Researcher: The binder covers a surface of the plasmid stabilization protein from Flavobacteriaceae made of two helices and an N-terminal strand, with hydrophobic side chains flanked by acidic ones.

The target sequence is MKVVWTQKAESSFVGIVEYLEVMWDVNIAVRFVDNVDQTIASIRKNPEMFKISDYDRVSRAAFITKHTTMFYRVLEDIIEIELFWGNFDDPAKMESFFKS

The starting design, an 81-residue minibinder, is MDILEKLSKLSKRVVERLEFVFDIAERFVENNDDGKGLAEFIYSRFTRRIIREARKELGISSDEAEEIFEELAEAFEEVLQ

Computed backbone of the complex, before any changes:
Amino acid sequence: MKVVWTQKAESSFVGIVEYLEVMWDVNIAVRFVDNVDQTIASIRKNPEMFKISDYDRVSRAAFITKHTTMFYRVLEDIIEIELFWGNFDDPAKMESFFKS
Amino acid sequence: MDILEKLSKLSKRVVERLEFVFDIAERFVENNDDGKGLAEFIYSRFTRRIIREARKELGISSDEAEEIFEELAEAFEEVLQ
Repeated sequence: MKVVWTQKAESSFVGIVEYLEVMWDVNIAVRFVDNVDQTIASIRKNPEMFKISDYDRVSRAAFITKHTTMFYRVLEDIIEIELFWGNFDDPAKMESFFKS
Repeated sequence: MDILEKLSKLSKRVVERLEFVFDIAERFVENNDDGKGLAEFIYSRFTRRIIREARKELGISSDEAEEIFEELAEAFEEVLQ
């Protein structure tokens, strides 16, 4: 299946990567990108593996980390990455970012 | 390439951050069907920020920054192939 990104998905993804690199370090940002890549690869093989979100009843919510969710849609032969959402307001939570 | 070598002598961290940008961009080109546009977005946004910060920390002139951007752009064309 074809994977495409909305402008909101691009902006929110880059915003999270920048946040992680500035507030933590490059290695933390790399691991987040690795998780995103692995999740998209899994969705490409099984597009409906994550359940539909109650938010809009169309988008699916893929948990990238404990604090980060990727929203996507399955549109015929297209997987559309729509938005990344994360909660980064607590530095102590960031220390557990990749442990849970 | 001459200016990038000078940067590496001044700040290993700046070069590591630029290498990170290129690594991410390459992965998006390889792993996504619309990856070239996304790679260009990542490249443009991160290199601008990294060089702006390096100018403050290392005292790089506007002319030197422009030369760095030109060398990075040439290197980035290889990623898009």

Modeller: All structures and binding effects here are predictions, not experimental findings.

Researcher: What happens with N32D in the binder's loop, plus L38Q and R49Y in helix 3?

Modeller: The variant is predicted to diminish binding. In the starting design, binder Asn32 hydrogen-bonds to target Trp5, Leu38 rests against target Trp5 and Glu10, and Arg49 forms salt bridges with target Glu18 and Glu21. Tyrosine cannot keep that charge pairing, but with no reliable pose, the blame stays shared.

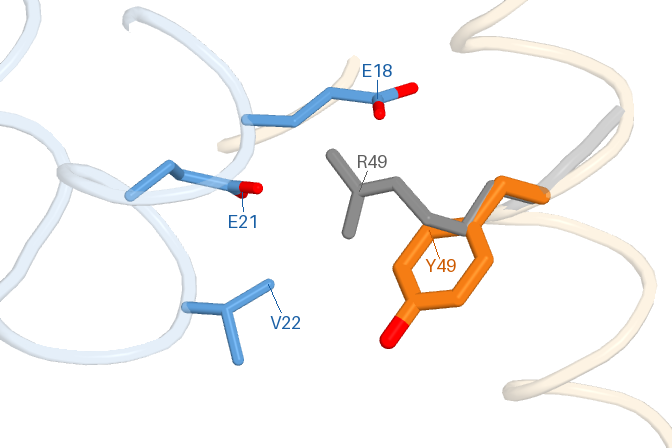
R49Y near target Glu18, Glu21 and Val22, with the variant overlaid on the earlier pose (old side chain gray, new orange, target residues blue). Throughout, dashed lines are the polar contacts of just the one model drawn; only those that persist from model to model count as bonds in the text.

Researcher: And R27H, in helix 2?

Modeller: It is predicted to be harmful. Binder Arg27 pairs with target Asp34 and Asp37. The variant's placement is uncertain, but a shorter, mostly neutral histidine probably cannot replace those salt bridges.

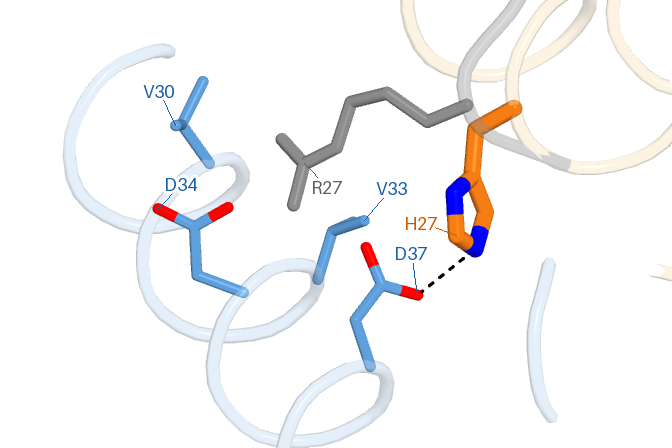
R27H beside target Val30, Val33, Asp34 and Asp37.

Researcher: What about F46L, in helix 3?

Modeller: This change is predicted to boost binding greatly, and the variant becomes the current lead. Binder Phe46 lies against target Val14, Val17 and Glu18; the pose shifts, and leucine meets target Val26 and Val30 instead. Binder Arg17 trades its salt bridge with target Glu21 for a hydrogen bond to Asn27, and binder Val21 reaches target Val30. The smaller side chain seems to let the helices settle into a better fit.

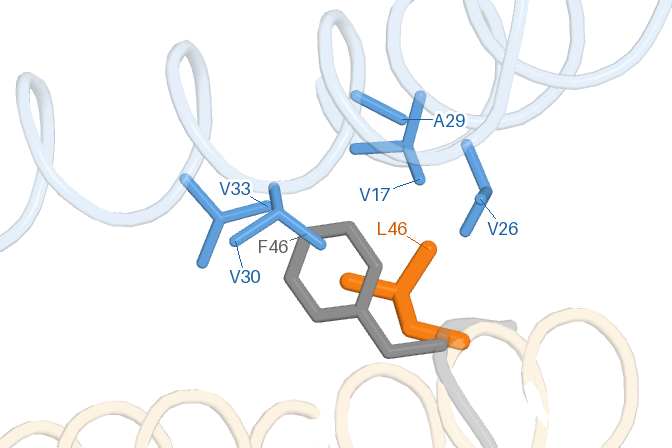
F46L among target Val17, Val26, Ala29, Val30 and Val33, with the old binder overlaid on the new pose.

Researcher: How do L38I, I42V and I50Y fare, all in helix 3?

Modeller: Together they are predicted to be very harmful. In the current lead, binder Leu38 touches target Trp5, Glu10 and Phe13, Ile42 touches target Phe13 and Val33, and Ile50 touches target Val26. Reshaping all three may spoil the hydrophobic fit, though no dependable pose emerges to show how.

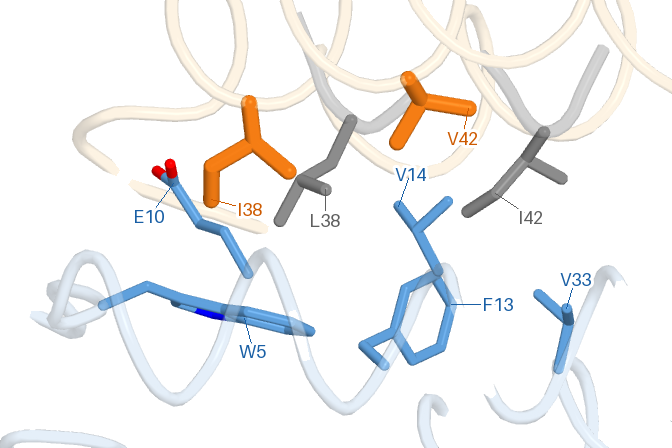
L38I and I42V with target Trp5, Glu10, Phe13, Val14 and Val33.

Researcher: What about N31V in helix 2, D34Y in the loop and R49K in helix 3?

Modeller: Binding is predicted to diminish sharply. Valine loses binder Asn31's hydrogen bond to target Asp37, and tyrosine loses binder Asp34's bond to the backbone of target Trp5. Lysine keeps the salt bridge to target Glu21. Binder Asn32 and Asp33 also lose hydrogen bonds to the target strand, so a loosened loop is a plausible cause.

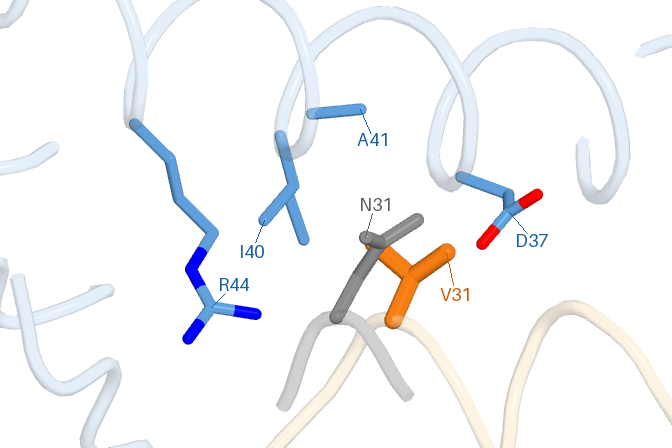
N31V near target Asp37, Ile40, Ala41 and Arg44.

Researcher: And L46M?

Modeller: It is predicted to be very harmful. Methionine keeps leucine's contacts with target Val26 and Val30 and adds Ala29 and Val33, while binder Arg45 loses packing against target Glu21. The contacts alone don't explain the drop; perhaps leucine's branched shape fits better than a flexible chain.

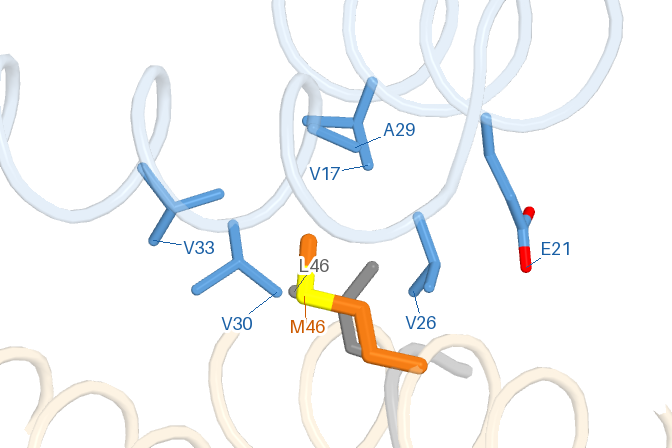
L46M amid target Val17, Glu21, Val26, Ala29, Val30 and Val33.

Researcher: What does L38E do?

Modeller: The change is predicted to diminish binding greatly. Glutamate gives up leucine's packing against target Trp5 and Phe13 and sits near the like charge of target Glu10. The pose shifts, probably reflecting both repulsion and lost hydrophobic contact.

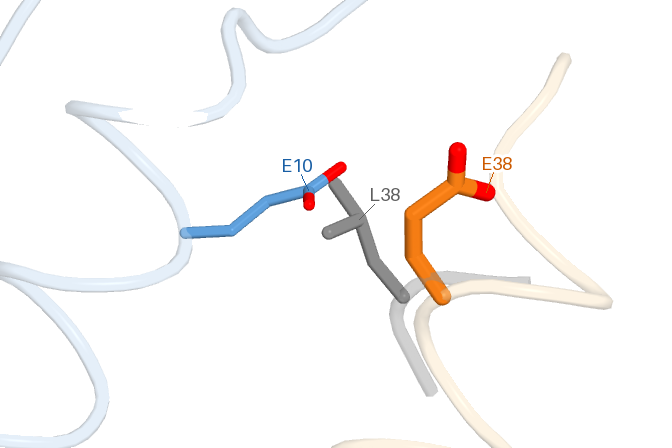
L38E beside target Glu10, with the old binder overlaid on the new pose.

Researcher: Suppose R27H comes with N32S and I42V?

Modeller: That combination is predicted to be very harmful. Histidine loses both salt bridges and only grazes target Asp37. Serine keeps the hydrogen bond to target Trp5 but no longer nestles against Trp5 and Ile40, while valine retains isoleucine's partners. Histidine is a likely contributor, given its earlier showing alone.

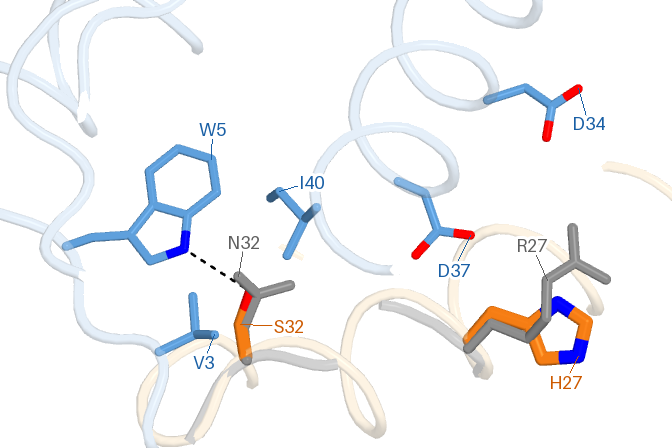
N32S and R27H with target Val3, Trp5, Asp34, Asp37 and Ile40.

Researcher: What about E40R, F41W and E53Q, along helix 3?

Modeller: They are predicted to be helpful, and all three enter the current lead. Tryptophan covers target Val14, Val17 and Glu18 as phenylalanine did. Binder position 40 makes no lasting contact before or after, and position 53 still only brushes target Val26. A broader ring could help, as could less negative charge near an acidic surface, but neither is isolated.

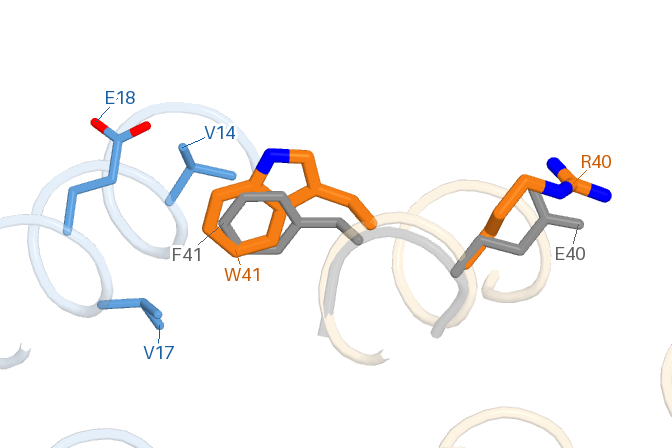
F41W and E40R with target Val14, Val17 and Glu18.

Researcher: And N32D by itself?

Modeller: Binding is predicted to diminish. Binder Asn32 packs against and hydrogen-bonds to target Trp5, whereas aspartate hardly reaches Trp5 or Val3. Binder Phe28 gains contacts, apparently without compensating. The site seems to prefer a neutral amide to a charge.

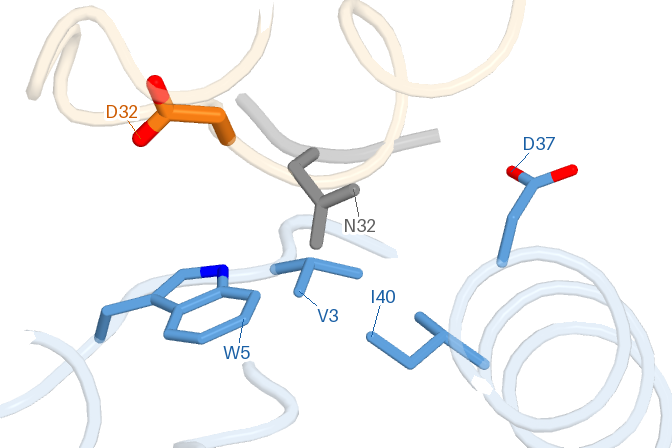
N32D near target Val3, Trp5, Asp37 and Ile40.

Researcher: How about N32Q and D33M in the loop, with L46V?

Modeller: The variant is predicted to be very harmful. Glutamine keeps the hydrogen bond to target Trp5 but loses the packing. Methionine retains the backbone pairing with target Val3 but loses aspartate's additional bond to it. The shorter valine holds target Val30 and lets go of Val26. Any of these losses could matter.

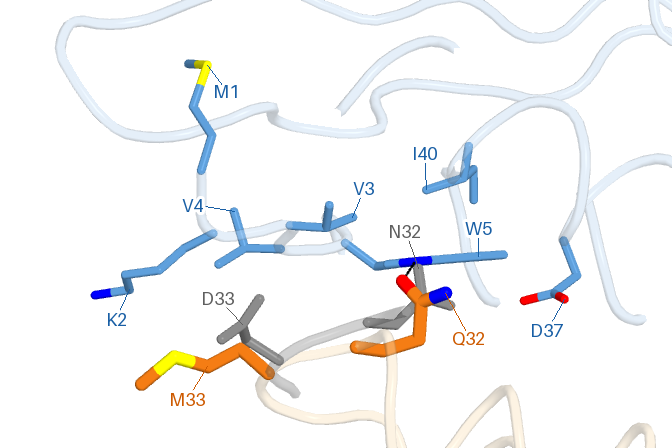
N32Q and D33M with target Met1, Lys2, Val3, Val4, Trp5, Asp37 and Ile40.

Researcher: What about I24S, in helix 2?

Modeller: It is predicted to diminish binding steeply. Binder Ile24 presses against target Val33 and Asp34, while serine scarcely reaches Asp34. A small polar group presumably leaves the hydrophobic surface poorly covered.

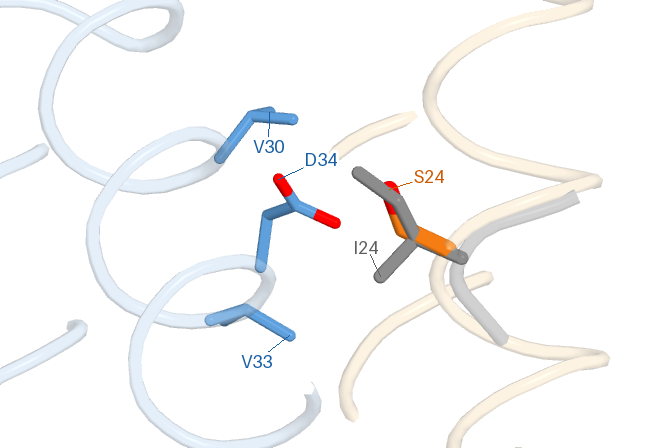
I24S facing target Val30, Val33 and Asp34.

Researcher: And I50Y alone?

Modeller: This change is predicted to be harmless, with no clear gain, so the current lead stays. Tyrosine keeps isoleucine's contact with target Val26, adds Asn27 and Val30, and hydrogen-bonds to Asn27. There appears to be room for a ring, though the extra contacts bring no evident benefit.

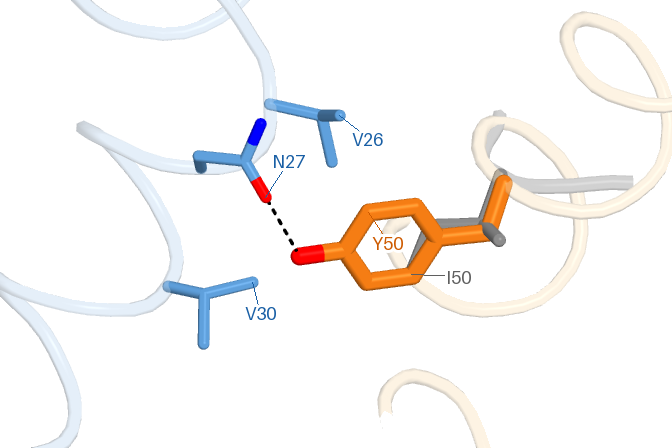
I50Y beside target Val26, Asn27 and Val30.

Researcher: What happens with D34N, L38I and R49T?

Modeller: Predicted binding is about unchanged, and the changes are not kept. Asparagine preserves the bond to target Trp5's backbone. Isoleucine trades target Trp5 for Glu10 while holding Phe13. Threonine replaces the salt bridge to target Glu21 with a hydrogen bond. Keeping similar contacts may be enough here.

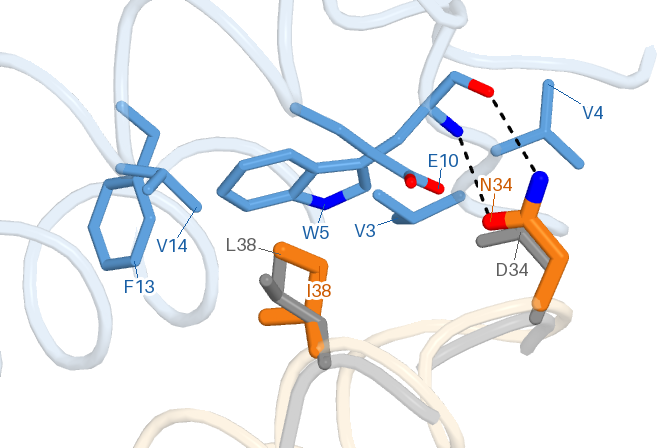
L38I and D34N with target Val3, Val4, Trp5, Glu10, Phe13 and Val14.

Researcher: What about A73V, in helix 4?

Modeller: It is predicted to be harmless but no improvement, and is left out. Neither side chain makes persistent contact with the target, which probably explains the indifference.

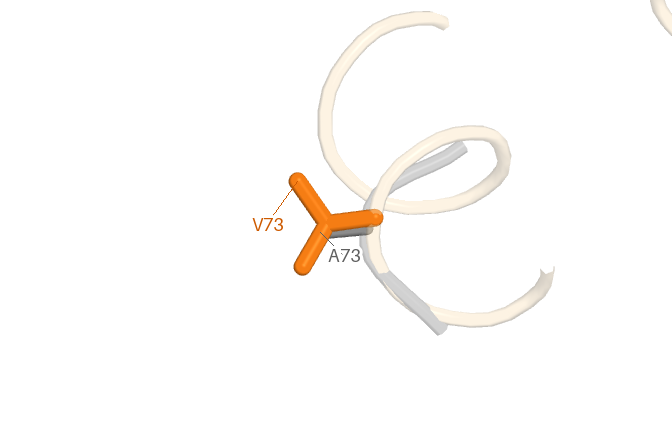
A73V, with no target residue close enough to draw.

Researcher: And E30S, in helix 2?

Modeller: Binding is predicted to stay much the same, so the current lead stands. Binder Glu30's backbone bond to target Arg44 fades to a glancing contact, and binder Asn31 loses its bond there too. Binder Asp33 gains a salt bridge to that arginine, possibly compensating.

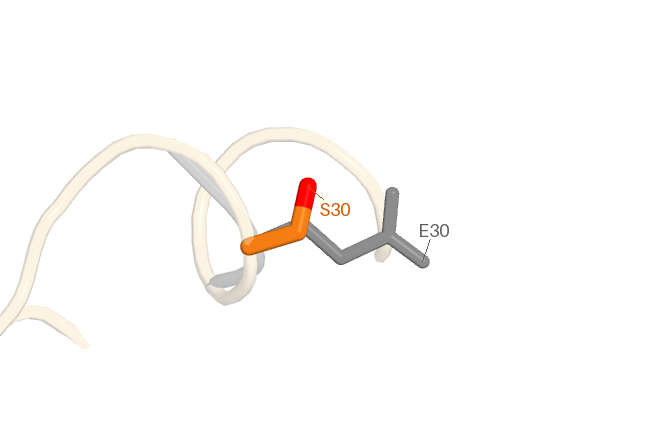
E30S, with no target residue near enough to show.

Researcher: Which design comes out best?

Modeller: The one carrying E40R, F41W, F46L and E53Q, which has a confidently modelled interface and is predicted to bind far better than the start.

Its sequence is MDILEKLSKLSKRVVERLEFVFDIAERFVENNDDGKGLARWIYSRLTRRIIRQARKELGISSDEAEEIFEELAEAFEEVLQ

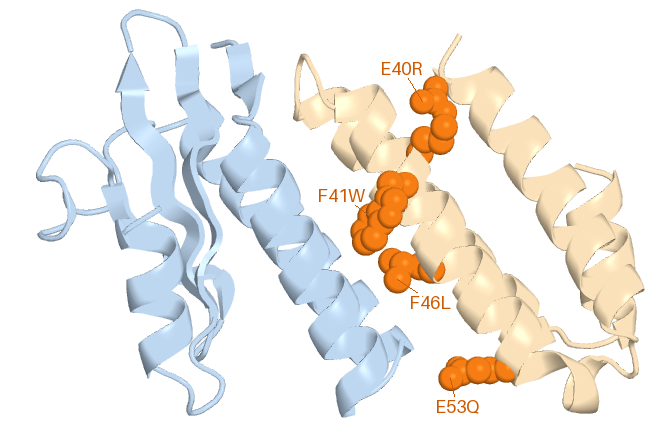
The final complex, with the target pale blue, the binder pale orange and side chains differing from the start as orange spheres.

Researcher: What does this target want from a binder?

Modeller: The predictions favor well-fitted hydrophobic side chains: binder Leu46 against target Val26 and Val30, Ile24 against target Val33, and leucine or perhaps isoleucine at 38 against target Phe13. Binder Ile42 and an aromatic ring at 41 extend that cover. Around it, they favor binder Arg27 facing target Asp34 and Asp37, and a loop whose Asn32 and Asp33 hydrogen-bond to the target strand. Binder positions 30, 50 and 73 look more forgiving, as do 34 and 49 when their polar contacts survive. The predictions argue against acids at binder positions 32 and 38, serine at 24, histidine at 27, and phenylalanine or methionine at 46.